Biochemist: Which surface of the target does the binder cover? The target is an ABM domain-containing protein from Pseudomonadota, and the binder is a nanobody.

Target sequence: MAAIIIAHFKAQEGKLAEMAEVFKASLGATRGFDGCIGLDVYVEESANMYTLIEEWESVAHYDAYLQWRIDTGIKEATASIIEGGWDNGVTIQRLGAKLDI

Starting nanobody: EVQLVESGGGLVQPGGSLRLSCAASGFTFSEYAMSWVRQAPGKGLEWIGRISIMGTAKYNPSLESLVTISRDNSKNTLYLQMNSLRAEDTATYYCARDNRKRIRSSPLDALDVWGQGTTVTVSS

In silico complex, binder last:
């Protein structure tokens, strides 16, 4: 069953363009990681925020990917562009089962 | 300039084996999934398989027993090993860079850069 991940990235004031460059440089690896089915990037300029809508083969595949990013330094690398740093400015929703309603 | 160049095609007898190579340049090869695709004469494109940045391959179920995809990131090279070849495996073989987006509906739709192909002929 495919997993849907919604990730929000709140940018620091004036850092939207810089954050877009980080996504351009990094999302090839995300899309090519084990279990990634695909992802799209949206911007909400009024909220100074990017939202990624992601599809993965499982939540476990996503969690392995996320751990790989953390282990390779994503929190430190983005500290100057994410509002409040990674732990405060990144929100990740792991959606449960798709309901038939 | 992003480029993919296939090599290793040629004439092979039924039951034989062949390894194709794909040399990549102009982009960070290790950061992209890669695919192999083939086209038999007069037929449509057939996706063979995909290899992740971690080296994990997934295959078209109809071809899974015949092929192995591997990559060597230190040489920027993608490989396709084919075994037990049959006349119906005669085709032009392409490598392609995989750049998946969520809204894409098929493996072929994800492929944004293609090589010119190498021809494999399996003669009976």
């Amino acid at each position: 069953m495919a997993a849907i991940i919604i990730a929000h990235f709140k940018a620091q004031e004036g850092k939207l363009a810089e954050m877009a460059e980080v996504f351009k440089a990094s999302l090839g690896a995300t899309r090519g990681f084990d279990g990634c089915i695909g992802l799209d990037v949206y911007v909400e300029e009024s909220a100074n925020m990017y939202t990624l809508i992601e599809e993965w083969e499982s939540v476990a595949h996503y969690d392995a990917y996320l751990q790989w990013r953390i282990d390779t330094g994503i929190k430190e690398a983005t500290a100057s562009i994410i509002e409040g740093g990674w732990d405060n400015g990144v929100t990740i929703q792991r959606l449960g089962a798709k309901l038939d309603i | 300039e992003v480029q993919l160049v296939e090599s290793g095609g040629g004439l092979v007898q039924p039951g034989g084996s062949l390894r194709l190579s794909c040399a990549a340049s102009g982009f960070t090869f290790s950061e992209y999934a890669m695919s192999w695709v083939r086209q038999a004469p007069g037929k449509g494109l057939e996706w063979i398989g995909r290899i992740s940045i971690m080296g994990t391959a997934k295959y078209n179920p109809s071809l899974e027993s015949l092929v192995t995809i591997s990559r060597d990131n230190s040489k920027n090279t993608l490989y396709l090993q084919m075994n037990s070849l049959r006349a119906e495996d005669t085709a032009t073989y392409y490598c392609a860079r995989d750049n998946r987006k969520r809204i894409r509906s098929s493996p072929l739709d994800a492929l944004d850069v293609w090589g010119q192909g190498t021809t494999v002929t399996v003669s009976s």

Structural biologist: The modelled site spans a helix, the loop after it and neighbouring strands. Everything I say about structures and binding comes from computation, not measurement. Numbering runs sequentially along each chain, without an antibody scheme. The starting nanobody is our first baseline.

Biochemist: Do the binder mutations serine 52 to threonine, methionine 54 to tryptophan and arginine 100 to aspartate together strengthen or weaken the complex?

Structural biologist: They are predicted to weaken it. They add bulk to CDR2 and reverse a CDR3 charge, but neither this design nor the baseline docks reliably, so contacts cannot explain the loss.

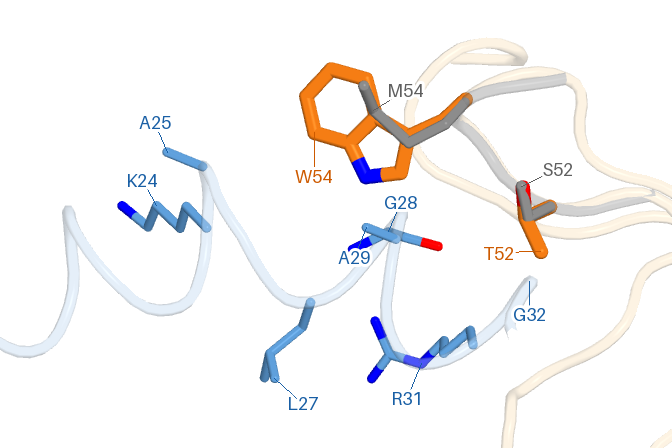
Methionine 54 to tryptophan and serine 52 to threonine, with the old binder overlaid on the new pose, old side chains gray, new ones orange and target residues, including Ala29 and Arg31, blue. Throughout, dashed lines are the polar contacts of just the one model drawn; the description keeps to bonds found in a majority of the models.

Biochemist: Tell me what serine 52 to threonine alone does to affinity.

Structural biologist: It raises predicted affinity and becomes the baseline. The binder now has a defined pose, with Thr52 in CDR2 hydrogen-bonding to and resting against the target's loop residue Asp34. Threonine keeps the hydroxyl and adds a methyl, which may improve the fit.

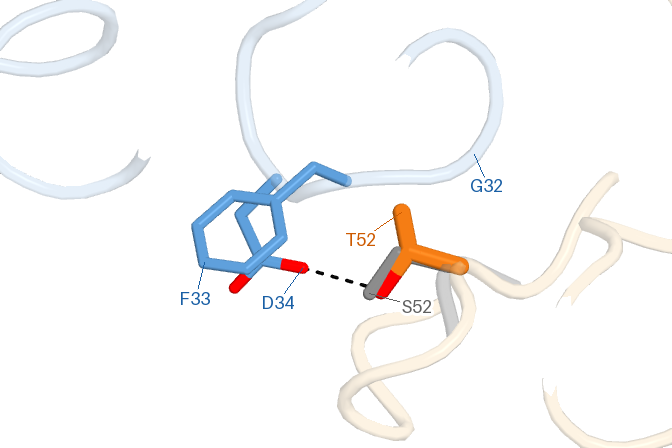
Serine 52 to threonine, with target Gly32, Phe33 and Asp34.

Biochemist: Does the arginine 104 to asparagine design bind more tightly than the baseline?

Structural biologist: No, about as tightly in the model, so the baseline stays. Arg104 in CDR3 only grazes target Ile37, and asparagine makes no lasting contact, so there is probably little to lose.

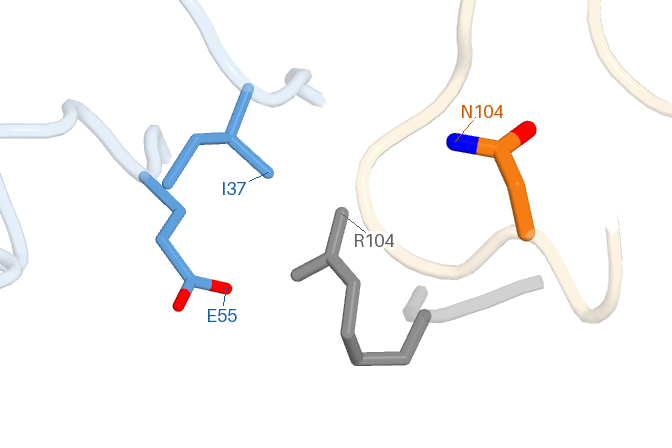
Arginine 104 to asparagine, with target Ile37 and Glu55.

Biochemist: True or false: glutamate 31 to methionine, isoleucine 53 to valine and lysine 101 to arginine would favor binding.

Structural biologist: False; they are predicted to disfavor it strongly. In the baseline, binder Glu31 in CDR1 and Ile53 in CDR2 make backbone hydrogen bonds to target Ala29 and Gly32 respectively, while Lys101 in CDR3 lies against the similarly charged target Arg31. The mutant has no dependable pose, and no single mutation can be blamed.

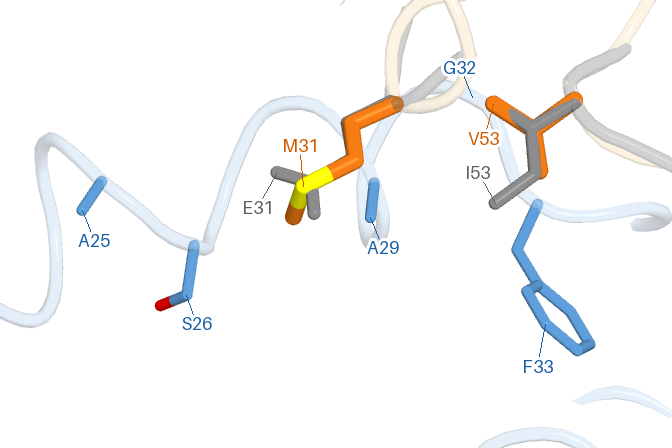
Isoleucine 53 to valine and glutamate 31 to methionine, with target Ala29, Gly32 and Phe33.

Biochemist: Quick question: do glutamate 31 to serine and arginine 100 to tryptophan improve binding?

Structural biologist: No, computed binding is far worse, and the pose becomes uncertain. Binder Glu31 normally touches target Ala29, while Arg100 lies along target Ile37 and hydrogen-bonds through its backbone to target Arg31. A rigid indole may not fit where flexible arginine does.

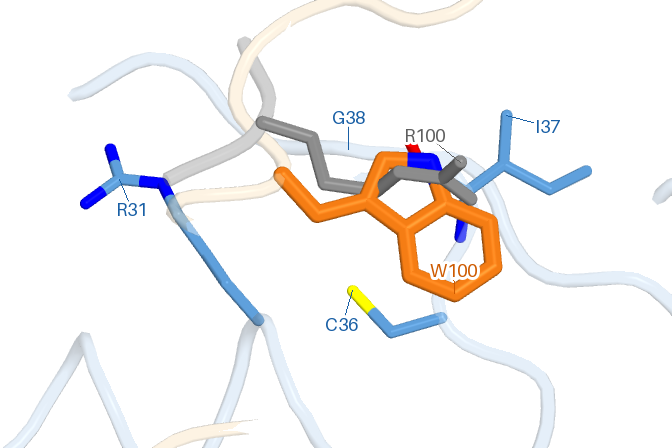
Arginine 100 to tryptophan, with target Arg31 and Ile37.

Biochemist: Do arginine 50 to threonine and arginine 102 to glutamine strengthen or weaken the complex?

Structural biologist: They greatly weaken the predicted complex, leaving no reliable pose. Arg50 in CDR2 hydrogen-bonds to the backbone of target Arg31, and Arg102 in CDR3 forms a salt bridge with target Asp40. Threonine probably lacks the reach, and glutamine lacks the charge; either could matter.

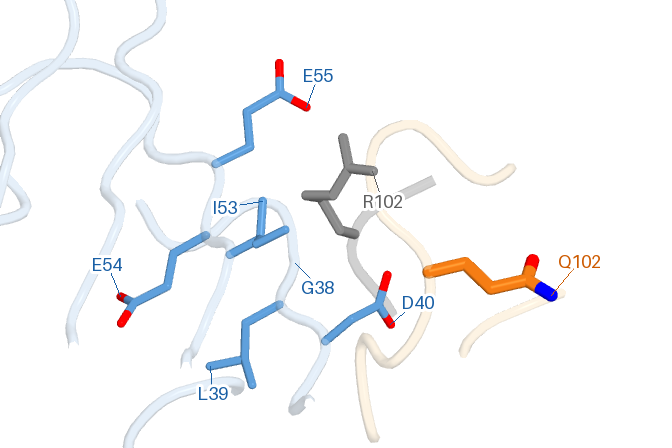
Arginine 102 to glutamine, with target Leu39, Asp40 and Glu55.

Biochemist: Tell me what threonine 52 to serine, isoleucine 53 to leucine and arginine 102 to glutamine do to affinity.

Structural biologist: They lower predicted affinity sharply, and the docking is unclear. This undoes the helpful threonine at target Asp34, reshapes the side chain against target Phe33 and removes the charge facing target Asp40.

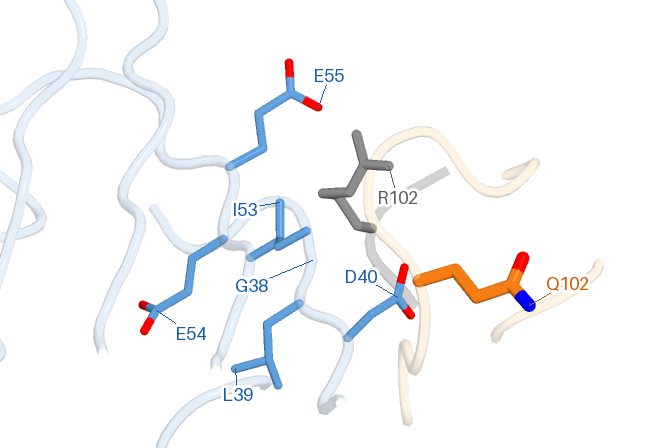
Arginine 102 to glutamine, with target Asp40, Ile53 and Glu55.

Biochemist: Does the design with glutamate 31 to aspartate, tyrosine 32 to phenylalanine and threonine 52 to asparagine bind more tightly?

Structural biologist: No, less tightly, by prediction. Both CDR1 positions keep their contacts with target Ala29 and Gly28. Binder Asn52 still hydrogen-bonds to target Asp34 but no longer nestles against it, and binder Met54 and Thr56 lose their hold on that aspartate. That suggests a disturbed CDR2 fit.

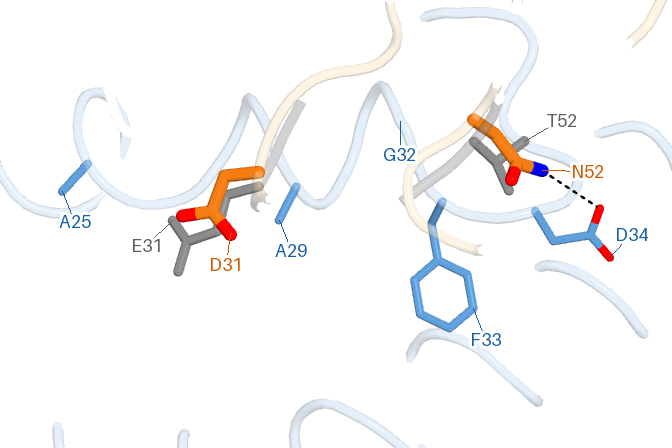
Glutamate 31 to aspartate and threonine 52 to asparagine, with target Ala29 and Asp34.

Biochemist: True or false: alanine 33 to leucine, arginine 50 to asparagine and asparagine 99 to glutamate would favor binding.

Structural biologist: False; expected binding falls steeply, with no trustworthy pose. Binder Arg50 and CDR3's Asn99 both hydrogen-bond to target Arg31 in the baseline, and those bonds may be lost. Ala33 in CDR1 just brushes target Gly32, where leucine might crowd the helix.

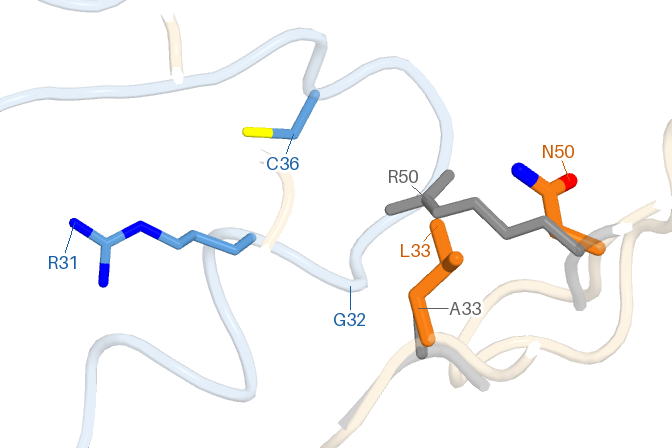
Alanine 33 to leucine and arginine 50 to asparagine, with target Arg31 and Gly32.

Biochemist: Do arginine 50 to phenylalanine, threonine 52 to leucine and arginine 104 to threonine make it bind better?

Structural biologist: No, it is predicted to bind much worse, and its placement is unresolved. Phenylalanine and leucine side chains cannot supply the hydrogen bonds to target Arg31 and Asp34, which plausibly matters more than the faint contact of binder Arg104.

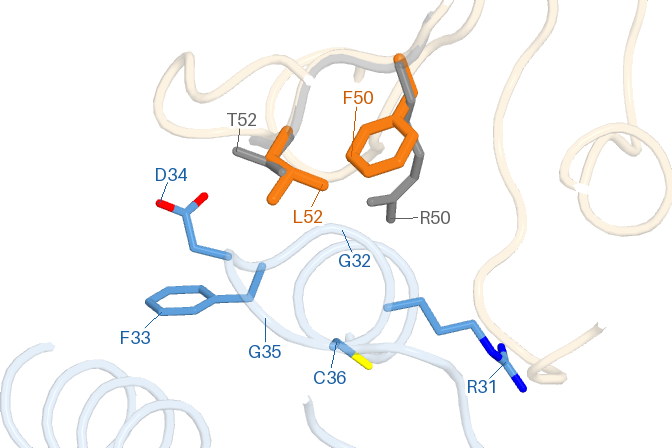
Threonine 52 to leucine and arginine 50 to phenylalanine, overlaid on the earlier design's pose, with target Arg31 and Asp34.

Biochemist: Does lysine 58 to tyrosine strengthen or weaken the complex?

Structural biologist: It weakens the modelled complex. This CDR2 position trades a salt bridge with target Glu57 for a hydrogen bond. The cost could come from the bulky ring or the lost charge.

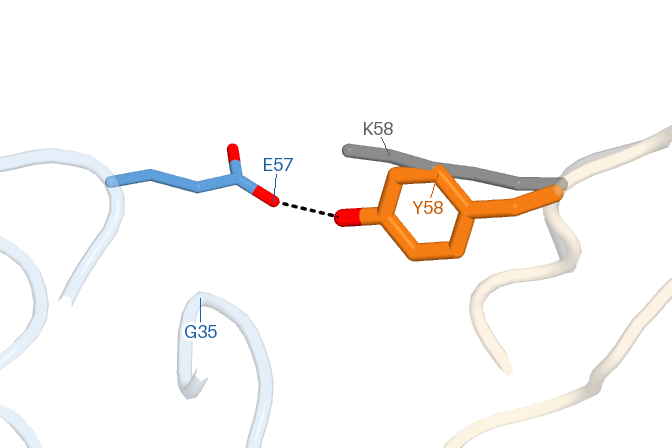
Lysine 58 to tyrosine, with target Gly35 and Glu57.

Biochemist: Tell me what glutamate 31 to glutamine and arginine 100 to tyrosine do to affinity.

Structural biologist: They lower computed affinity greatly. The original residues rest on target Ala29 and Ile37, whereas the mutant cannot be placed with confidence. A ring may again suit binder position 100 poorly, though both aromatic designs also change position 31.

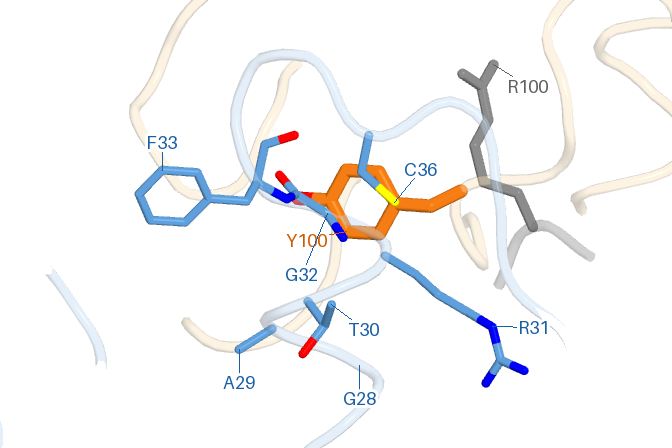
Arginine 100 to tyrosine, overlaid on the earlier design's pose, with target Arg31 and Cys36.

Biochemist: Does the design with glutamate 31 to aspartate and isoleucine 53 to proline bind more tightly?

Structural biologist: No, far less tightly in the prediction, without a settled pose. Binder Ile53 covers target Ala29, Gly32 and Phe33 and hydrogen-bonds to the Gly32 backbone. Proline lacks an amide hydrogen and constrains the loop, so I suspect it more than aspartate, which keeps its contacts in an earlier design.

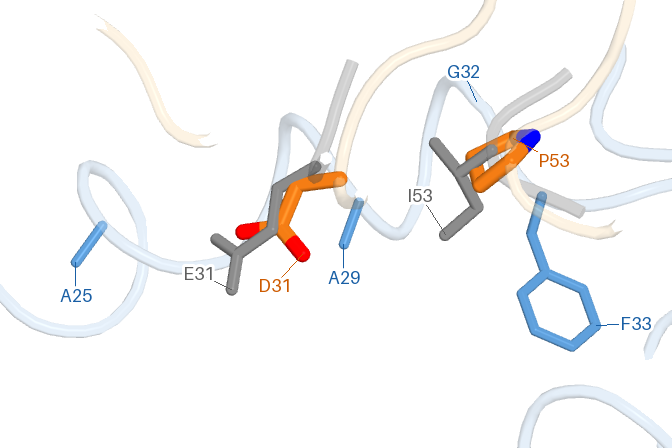
Isoleucine 53 to proline and glutamate 31 to aspartate, with target Ala29, Gly32 and Phe33.

Biochemist: True or false: threonine 52 to serine, isoleucine 53 to asparagine and threonine 56 to lysine would favor binding.

Structural biologist: False; the model strongly disfavors them and finds no convincing pose. Both CDR2 threonines hydrogen-bond to target Asp34 in the baseline. Changing them may loosen that grip, while polar asparagine probably suits the patch around target Phe33 poorly.

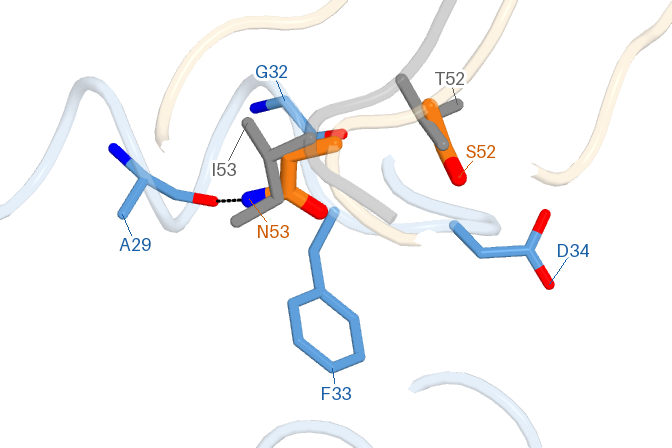
Isoleucine 53 to asparagine and threonine 52 to serine, with target Phe33 and Asp34.

Biochemist: Quick question: do lysine 101 to proline and arginine 102 to phenylalanine improve binding?

Structural biologist: Yes, predicted binding goes up, and both join the baseline. Proline touches the target only lightly and removes a positive charge beside target Arg31. Phenylalanine gives up the salt bridge but keeps contact with target Leu39, Asp40, Ile53 and Glu55, reaches Ile4, Gly38 and Glu54, and adds a backbone hydrogen bond with Leu39. Binder Asn99, Ile103 and Arg104 gain contacts too. Less repulsion and broader packing across the strands could both contribute.

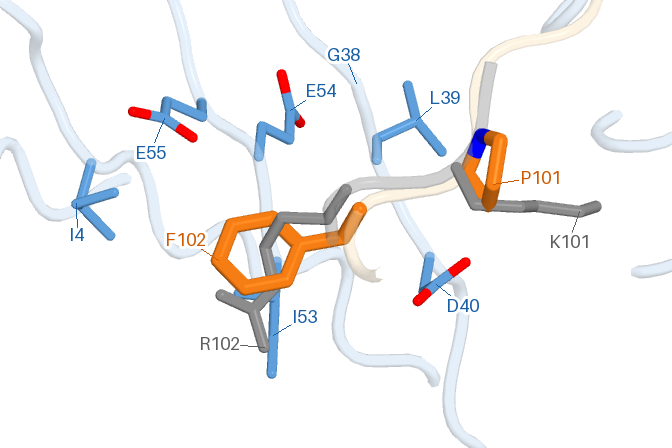
Arginine 102 to phenylalanine and lysine 101 to proline, with target Ile4, Leu39, Asp40 and Ile53.

Biochemist: Do tyrosine 32 to asparagine, lysine 58 to serine and isoleucine 103 to histidine strengthen or weaken the complex?

Structural biologist: They strengthen the predicted complex, and all three enter the baseline. The contacts do not explain why. Binder position 32 now only skims target Gly28, position 58 loses its salt bridge to target Glu57, and position 103 in CDR3 loses its backbone hydrogen bond to target Asp40.

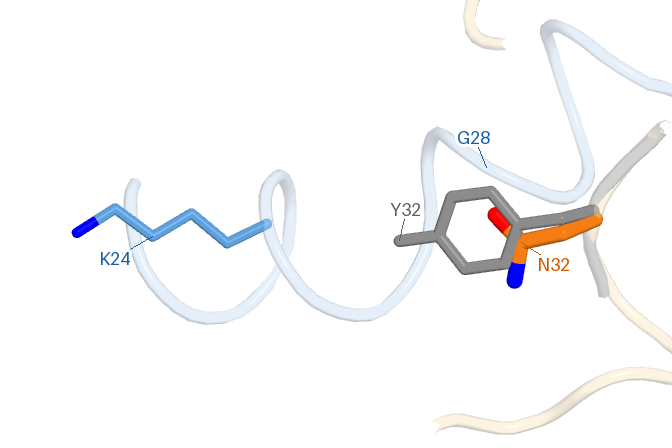
Tyrosine 32 to asparagine, with target Lys24 and Gly28.

Biochemist: Tell me what isoleucine 53 to glutamine does to affinity.

Structural biologist: It lowers predicted affinity drastically, and alone is enough to leave the pose undefined. The patch of target Ala29, Gly32 and Phe33 apparently prefers a branched hydrocarbon to a flexible polar side chain.

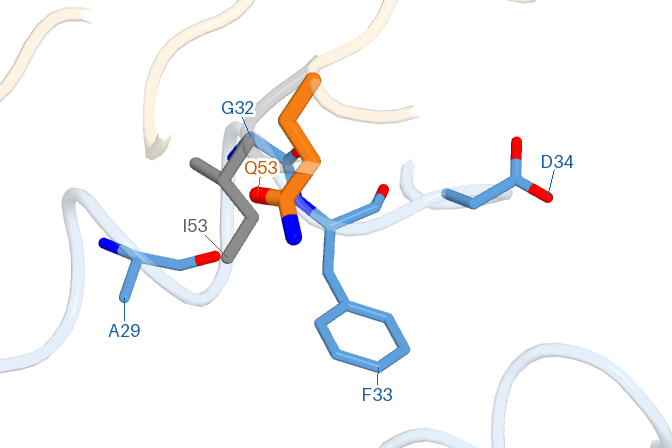
Isoleucine 53 to glutamine, with target Ala29, Gly32 and Phe33.

Biochemist: Does the design with proline 101 to serine and phenylalanine 102 to arginine bind more tightly?

Structural biologist: No, it is expected to bind far less tightly. Serine, like proline, makes only glancing contacts. Arginine still lies on the strands but loses target Ile4 and Glu55 and the backbone bonds to target Leu39 and Asp40. Binder Arg100 also loses its bond to Leu39, and binder Arg104 its packing against target Ile37. Proline and phenylalanine together probably hold CDR3 against the strand.

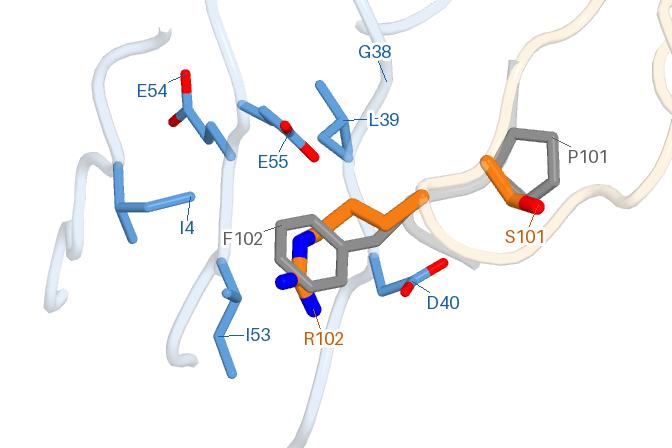
Phenylalanine 102 to arginine and proline 101 to serine, with target Ile4, Leu39 and Asp40.

Biochemist: Which design is best overall?

Structural biologist: The one carrying Asn32, Thr52, Ser58, Pro101, Phe102 and His103. It is predicted to bind far better than the start, with a confidently modelled interface.

Final sequence: EVQLVESGGGLVQPGGSLRLSCAASGFTFSENAMSWVRQAPGKGLEWIGRITIMGTASYNPSLESLVTISRDNSKNTLYLQMNSLRAEDTATYYCARDNRPFHRSSPLDALDVWGQGTTVTVSS

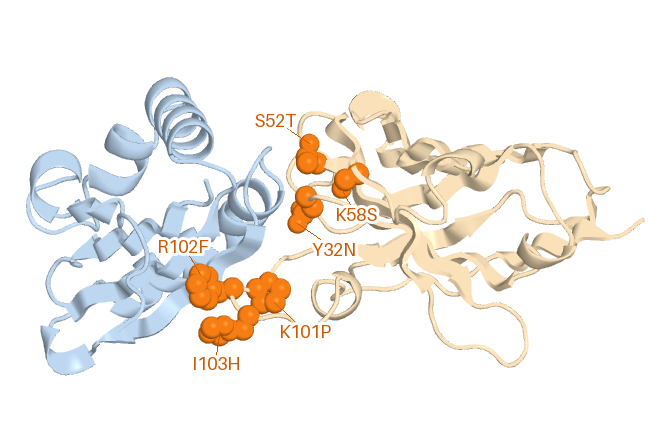
The whole final complex, with the target pale blue, the binder pale orange and side chains that differ from the start as orange spheres.

Biochemist: So what does this target want from a binder?

Structural biologist: At the target's helix and loop, the predictions favor a branched hydrophobic Ile53 on the binder, with the hydroxyls of Thr52 and Thr56 meeting target Asp34 and Met54 packed alongside. Binder Glu31 bonds through its backbone to target Ala29, and the long Arg50 reaches the backbone of target Arg31.

At the strands, they favor binder Pro101 paired with aromatic Phe102, backbone bonds from positions 100 and 102 to target Leu39, and Arg100 and Arg104 lying against target Ile37.

They disfavor serine at binder position 52, glutamine at 53 and tyrosine at 58. Replacing Arg50 or putting a ring at 100 also looks unfavorable, though that evidence comes only from combined mutations.